The target is an LpdD-like chaperone-like domain-containing protein from Eubacteriales.

Target sequence: MEVRGTAVVTGNGIVVHLFGGELPHVGSIVVSQPRPSLQAGGGTSCTSSTLNLVGHKDDELARPVAEMLSRKLNQVVVVVAGVHVDAATAQEIRQLSQHGMGVAKRLLEQITDSG

Starting nanobody, numbered sequentially along the chain: QVQLQESGGGLVQAGGSLRLSCAASGSIDYILFMGWYRQAPGKEREFVAGITNNGITNYADSVKGRFTISRDNAKNTVYLQMNSLKPEDTAVYYCAVSSLDVTRGGVIEFEIYDYWGQGTQVTVSS

Predicted starting complex, target first:
Amino acid sequence: MEVRGTAVVTGNGIVVHLFGGELPHVGSIVVSQPRPSLQAGGGTSCTSSTLNLVGHKDDELARPVAEMLSRKLNQVVVVVAGVHVDAATAQEIRQLSQHGMGVAKRLLEQITDSG
Amino acid sequence: QVQLQESGGGLVQAGGSLRLSCAASGSIDYILFMGWYRQAPGKEREFVAGITNNGITNYADSVKGRFTISRDNAKNTVYLQMNSLKPEDTAVYYCAVSSLDVTRGGVIEFEIYDYWGQGTQVTVSS
């Protein structure tokens, strides 16, 4: 299943929409807010809130995106995800989370324009 | 478009080893994932092993400790070392690659594409 999306950079945050396949929908919303890290040496951590529709596992895709971008950009990030994944196994859920991490890293590169 | 070239399948005795490889080429923006799935006759395709672009690996429980996935990022090539093979490992093995394309405009648009190899037969005789 192909996953698509958009990211909109605003003045005080980032809105990401993740969707896939032929049936767009809303399955999950994750909001991440940056906060100072409790670890020695400082840095940025985040606090996340998730709203899931029953039976959807879109937060496994959405959460890594919201959290990495929020920490790395020190901004509020909202991710709305609607990727249809029927009967997902534990392995498929782990894979979805790892894809989310990769998307987040690539979006971060594009937003910071470091290249 | 991405093209996948698989190699390394064949016939082997139980307890033996095989090494599969799969090279991805073509119009590649960013590879998120490379991995292997398999399909035995009468069964659904199942995940075997995968590796992300930063080296995080995953394995199906049925192959942990026997199979090792690795990746050469410079060549966009993934390998599956299969040791201690069992007749239950007999299947067509498919290389899978997920890529991420990003387009910048007024907003950032992105798509994840999945690509599949043609499959290579692995047969483990008892």

All structures and outcomes here are computed predictions, plausible but untested by experiment.

Round 1 changes the binder's serine 98 to glutamine, phenylalanine 110 to asparagine and tyrosine 113 to phenylalanine, all in CDR3. Ser98 grazes target His99, and Tyr113 has no lasting contact. Phe110 lies between the target's strands (Arg4, Gly5, Thr6, Val16, Leu18) and helix (Val103, Leu107), pairing backbones with Gly5. These mutations are expected to weaken the complex severely, and the starting design remains the incumbent. No reliable pose emerges, most likely because a small polar amide cannot fill that greasy groove.

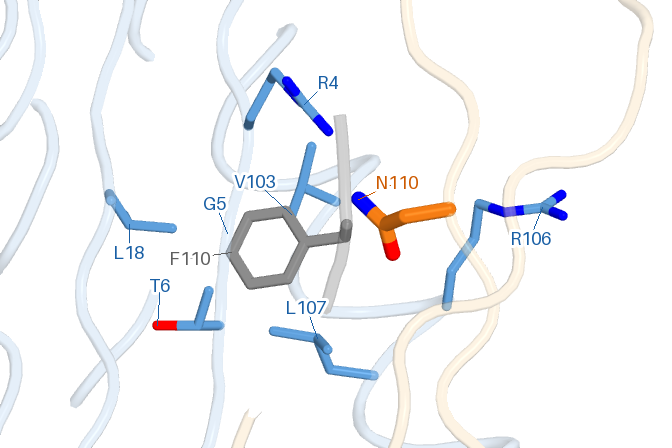
Phenylalanine 110 (gray) to asparagine (orange), with target residues including Leu18, Val103 and Leu107 in blue. These views use one predicted model apiece and draw its polar contacts as dashes; only those that persist from model to model count as bonds in the text.

Round 2 takes isoleucine 56 to valine, tyrosine 59 to phenylalanine and phenylalanine 110 to tyrosine. Ile56 brushes target Gln98 and Met101, Tyr59 brushes target Gln91, and Phe110 fills the groove. Predicted binding drops sharply, with no convincing placement. I suspect the new hydroxyl, though this round cannot separate it from the CDR2 changes.

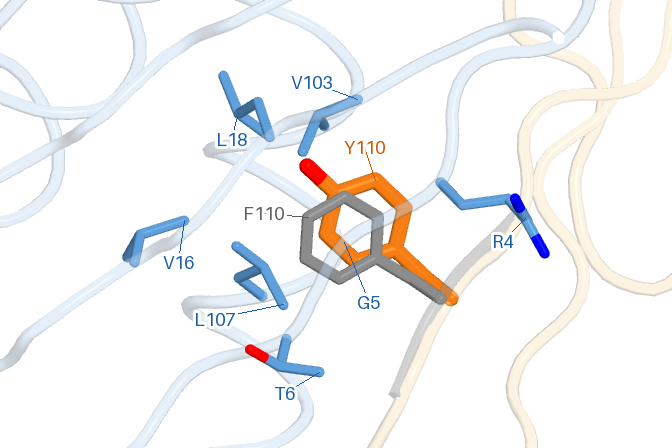
Phenylalanine 110 to tyrosine, overlaid on the incumbent's pose, by target Val16, Leu18 and Val103.

Round 3 mutates tyrosine 113 to proline, at a position with no regular partner. The variant is modelled as a far weaker binder, without a settled pose. Next door, binder Ile112 pairs backbones with target Val3, and proline probably distorts that stretch.

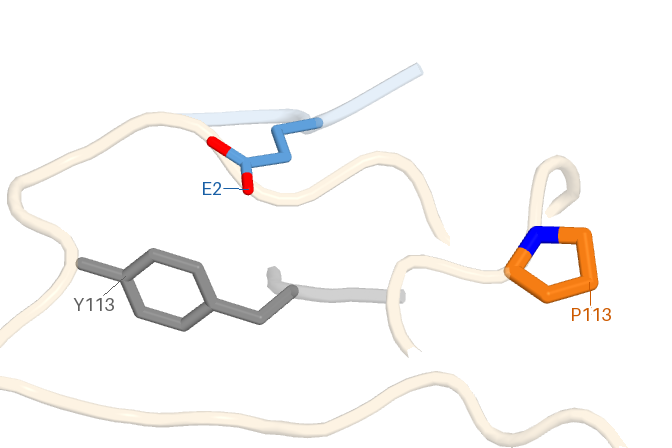
Tyrosine 113 to proline, overlaid on the incumbent's pose, near target Glu2.

Round 4 combines threonine 103 to tyrosine, tyrosine 113 to threonine and aspartate 114 to threonine. Only Asp114 has a steady contact, a hydrogen bond to the backbone of target Met1. The set is predicted to be roughly affinity-neutral and is not kept. Tyr103 stays free, Thr113 skims target Glu2, and Thr114 skims target Met1 and Glu2. The ring at 113 thus looks dispensable, supporting a backbone explanation for proline.

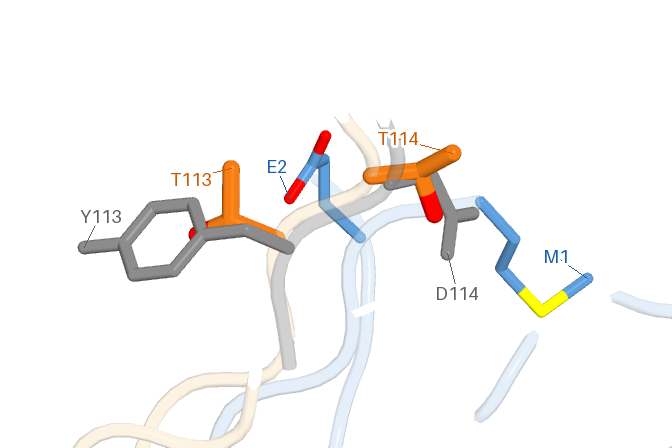
Aspartate 114 to threonine and tyrosine 113 to threonine, beside target Met1 and Glu2.

Round 5 changes aspartate 29 to tryptophan in CDR1, where Asp29 forms a salt bridge with target Arg106. This is expected to destabilize the complex greatly. No dependable pose remains, presumably because a bulky neutral ring cannot replace the charge pairing.

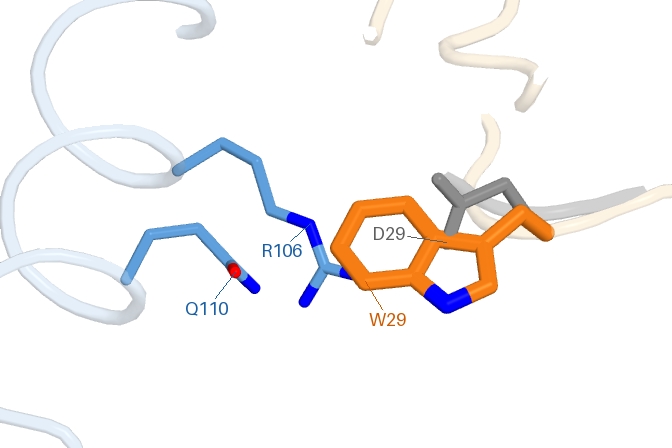
Aspartate 29 to tryptophan, overlaid on the incumbent's pose, near target Arg106 and Gln110.

Round 6 brings asparagine 58 to arginine, isoleucine 108 to threonine and aspartate 114 to tyrosine. Asn58, in CDR2, touches target Gln91 and hydrogen-bonds to Gln98. Ile108 pairs backbones with target Ala7 and rests on Ile111, while Asp114 bonds to target Met1. Computed binding falls steeply, leaving no trustworthy pose. Arginine near target Arg94 and lost hydrophobic packing at 108 are both plausible causes.

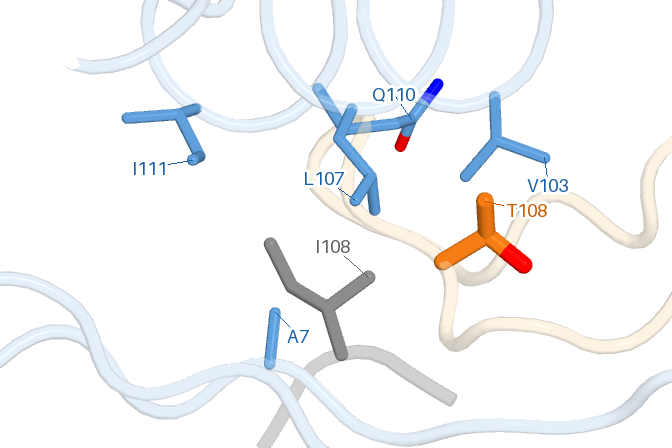
Isoleucine 108 to threonine, overlaid on the incumbent's pose, by target Ala7, Leu107 and Ile111.

Round 7 changes tyrosine 30 to glycine and phenylalanine 33 to tyrosine. These CDR1 rings lie against target Arg106 and Gln95, respectively. The variant is predicted to be a much weaker binder and cannot be placed with confidence. Glycine removes a ring and may loosen the loop, but the hydroxyl at 33 could also contribute.

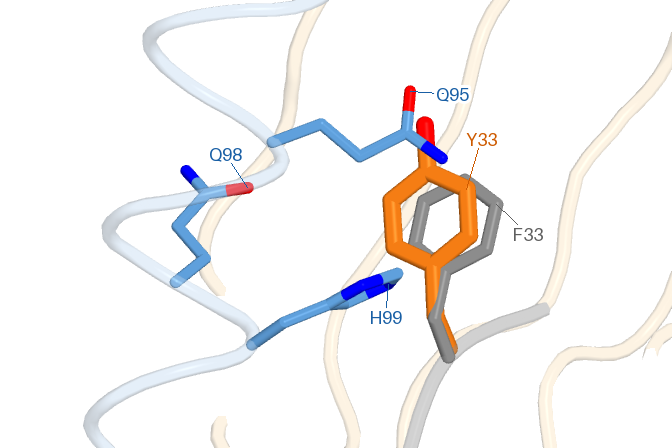
Phenylalanine 33 to tyrosine, with target Gln95, Gln98 and His99.

Round 8 tests phenylalanine 110 to tyrosine alone, in the groove between strands and helix. It comes out as strongly affinity-reducing in the model, with no stable placement. One hydroxyl is therefore enough, probably because the groove offers it neither room nor a hydrogen-bond partner.

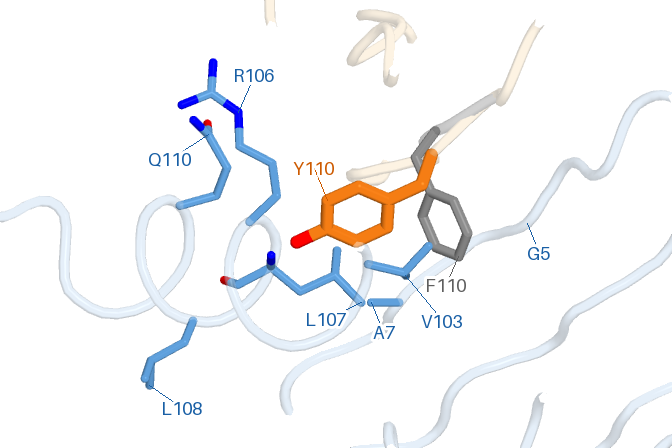
Phenylalanine 110 to tyrosine, overlaid on the incumbent's pose, by target Gly5, Val103 and Leu107.

Round 9 takes tyrosine 30 to methionine, valine 102 to asparagine and isoleucine 108 to valine. The old side chains lean on target Arg106, Gln110 and Ile111, respectively. The combination is expected to weaken the complex badly, and no credible pose results. Each change could erode packing, but none can be singled out.

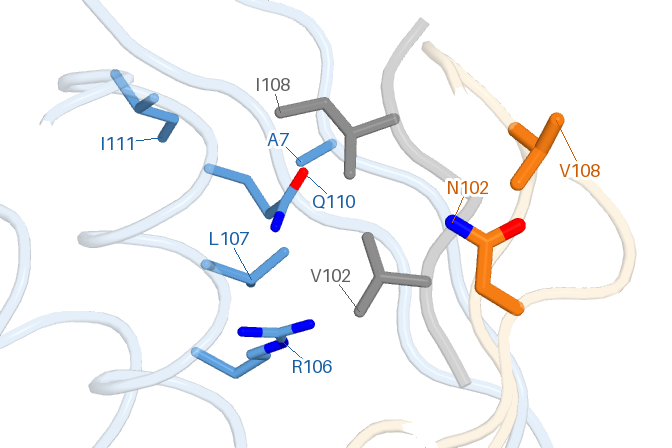
Isoleucine 108 to valine and valine 102 to asparagine, overlaid on the incumbent's pose, near target Gln110 and Ile111.

Round 10 mutates asparagine 53 to aspartate, at a CDR2 position without a consistent contact. Predicted binding rises, making this the incumbent. Asp53 only grazes target Gly102, but binder Tyr30 gains a hydrogen bond to target Lys105, and binder Ile108 settles against target Leu107. The benefit may be indirect, through a small shift in seating.

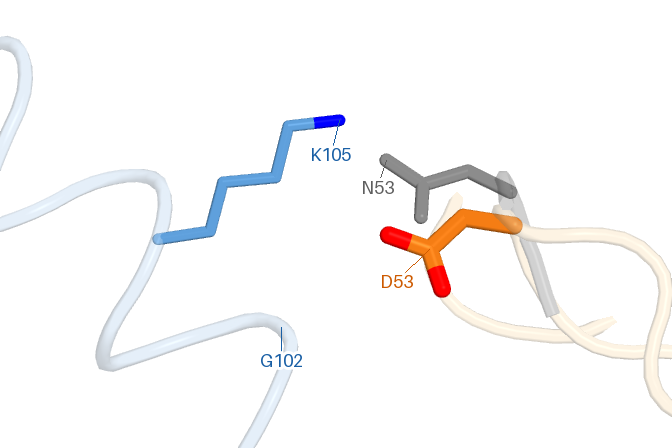
Asparagine 53 to aspartate, near target Gly102 and Lys105.

Round 11 changes valine 107 to isoleucine, where CDR3 rests on target Val8. The variant is modelled as about equally effective, so the incumbent stays. Ile107 also reaches target Thr6, and binder Arg104 bonds to the backbone of target Asp113. However, binder Ile108 leaves target Leu107 and binder Asp114 loses its bond to target Met1, so gains and losses seem to cancel.

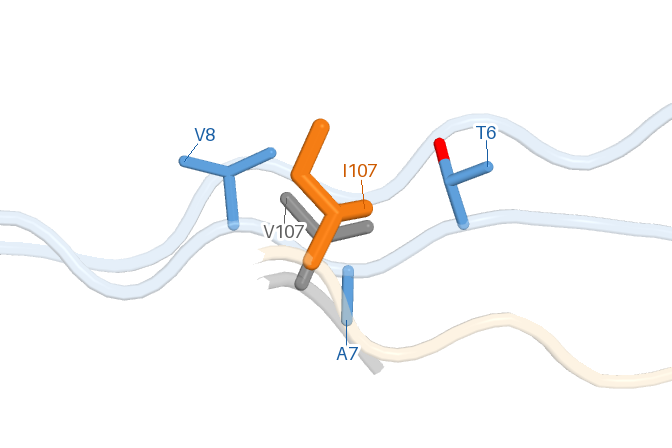
Valine 107 to isoleucine, beside target Thr6, Ala7 and Val8.

Round 12 combines phenylalanine 33 to tryptophan, aspartate 53 to tryptophan and serine 99 to isoleucine. In the incumbent, Phe33 only skims target Gln95 and His99, Asp53 skims target Gly102, and Ser99 has no steady partner. The set is predicted to enhance affinity and is carried forward. Trp33 now presses on target Gln95 and His99, Trp53 covers target Met101, Gly102 and Lys105, and Ile99 stays off the interface. The broad indoles probably fill gaps along the helix, though their separate shares are unknown.

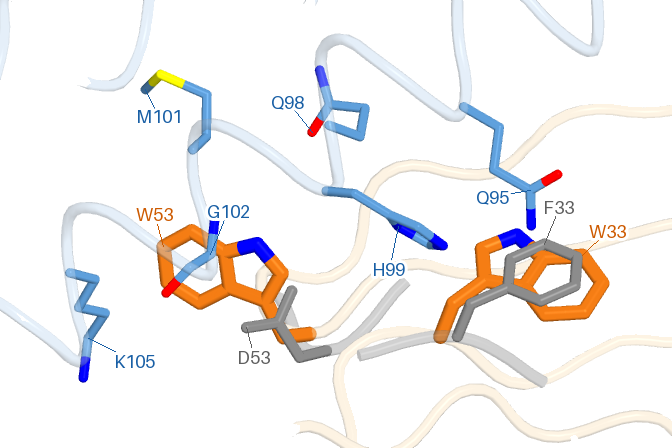
Aspartate 53 to tryptophan and phenylalanine 33 to tryptophan, along target Gln95, His99, Gly102 and Lys105.

Round 13 changes tryptophan 53 to asparagine, valine 102 to aspartate and glutamate 111 to tyrosine. Trp53 covers the helix, Val102 touches target Gln110, and Glu111 forms a salt bridge with target Arg4. The complex is expected to weaken greatly. Asn53 loses hold of the helix, and binder Phe110 slips off target Leu107. Asp102 gains a salt bridge to target Arg106 and a hydrogen bond to Gln110, Tyr111 hydrogen-bonds to target Arg4, and binder Ser98 meets target His99. Apparently these gains cannot repay the lost packing and the original salt bridge.

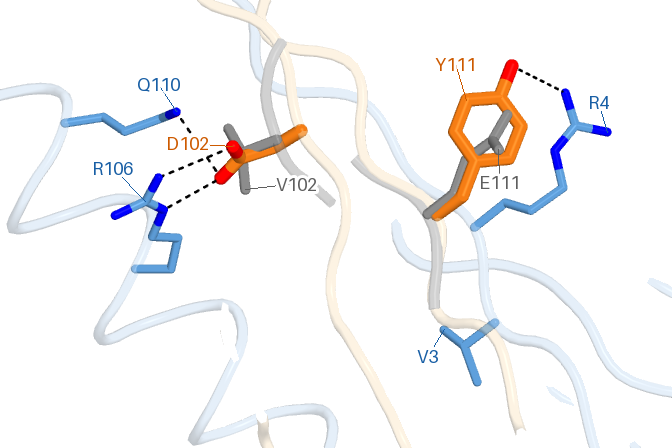
Glutamate 111 to tyrosine and valine 102 to aspartate, with target Arg4, Arg106 and Gln110.

Round 14 takes tyrosine 30 to phenylalanine and asparagine 58 to aspartate. Tyr30 lies on target Arg106, while Asn58 by now only brushes target Arg94. Computed binding rises, and both mutations join the incumbent. Phe30 lies across target Lys105 and Arg106, and Asp58 forms a salt bridge with target Arg94, although binder Trp53 leaves target Met101. The charge pair, the wider ring contact or both could explain the gain.

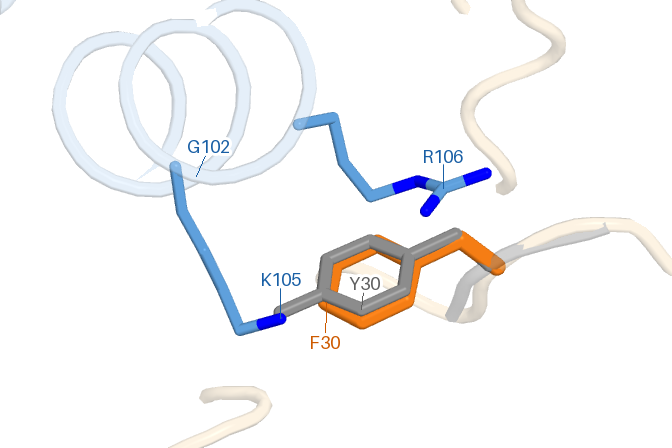
Tyrosine 30 to phenylalanine, by target Gly102, Lys105 and Arg106.

Round 15 changes serine 98 to threonine, leucine 100 to isoleucine and tyrosine 113 to lysine. Ser98 hydrogen-bonds to target His99, Leu100 sits on target Val103 and Arg106, and Tyr113 grazes target Glu2. The variant is predicted to be a stronger binder and becomes the incumbent. Thr98 nestles against target His99, Ile100 keeps leucine's partners, and Lys113 skims target Met1 and Glu2. Binder Val102 adds target Arg106, and binder Asp114 pairs backbones with target Met1. Meanwhile binder Leu32, Ile108 and Phe110 give up target His99, Leu107 and Arg4, respectively. Beta-branched side chains may steady CDR3, but the contacts offer no clear explanation.

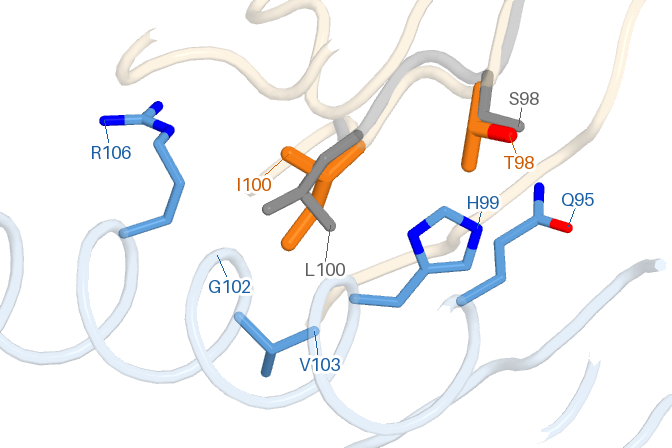
Leucine 100 to isoleucine and serine 98 to threonine, with target His99, Val103 and Arg106.

Round 16 tries valine 107 to isoleucine in this newer background, with Val107 still on target Val8. The prediction is essentially affinity-neutral, and valine stays. Ile107 again adds target Thr6, a contact that seems to be worth little.

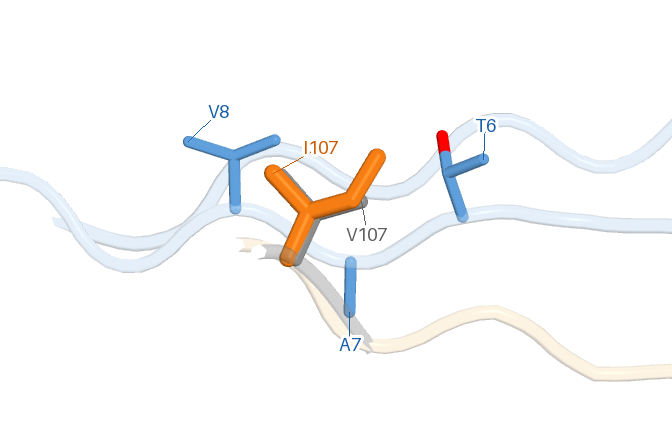
Valine 107 to isoleucine, alongside target Thr6, Ala7 and Val8.

The best design overall is that of round 15, predicted to bind far better than the start. It carries Phe30, Trp33, Trp53, Asp58, Thr98, Ile99, Ile100 and Lys113.

Final sequence: QVQLQESGGGLVQAGGSLRLSCAASGSIDFILWMGWYRQAPGKEREFVAGITWNGITDYADSVKGRFTISRDNAKNTVYLQMNSLKPEDTAVYYCAVTIIDVTRGGVIEFEIKDYWGQGTQVTVSS

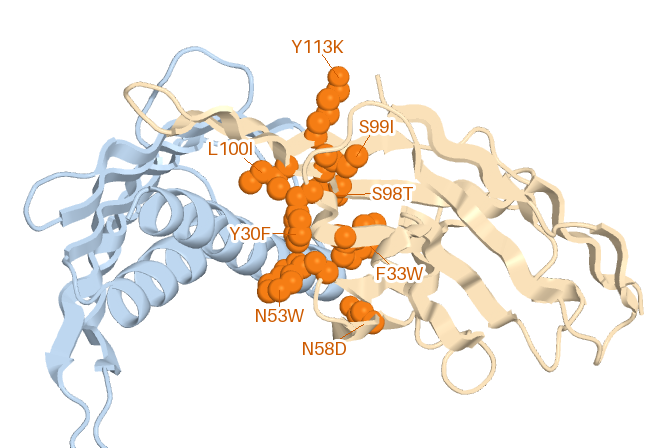
The whole final complex, with the target pale blue, the binder pale orange and side chains that differ from the start as orange spheres.

The predictions favor a binder whose CDR3 runs along the target's first strand, with Ile108, Phe110, Ile112 and Asp114 pairing backbones with target Ala7, Gly5, Val3 and Met1. Phe110 anchors this stretch with a plain hydrophobic ring in the groove. Along the target's helix, they favor binder aromatics at 30, 33 and 53, compact branched side chains at 98, 100 and 102, and aspartates at 29 and 58 facing target Arg106 and Arg94. Several of these preferences rest on mutations made together. Binder positions 103, 107 and 113 appear more forgiving.

The clearest things to avoid in the binder are a hydroxyl on the ring at 110, proline at 113 and a bulky neutral replacement for Asp29. Combined mutations also argue, less firmly, against losing the ring at 30 or 53, placing arginine at 58, or making 102 or 108 polar.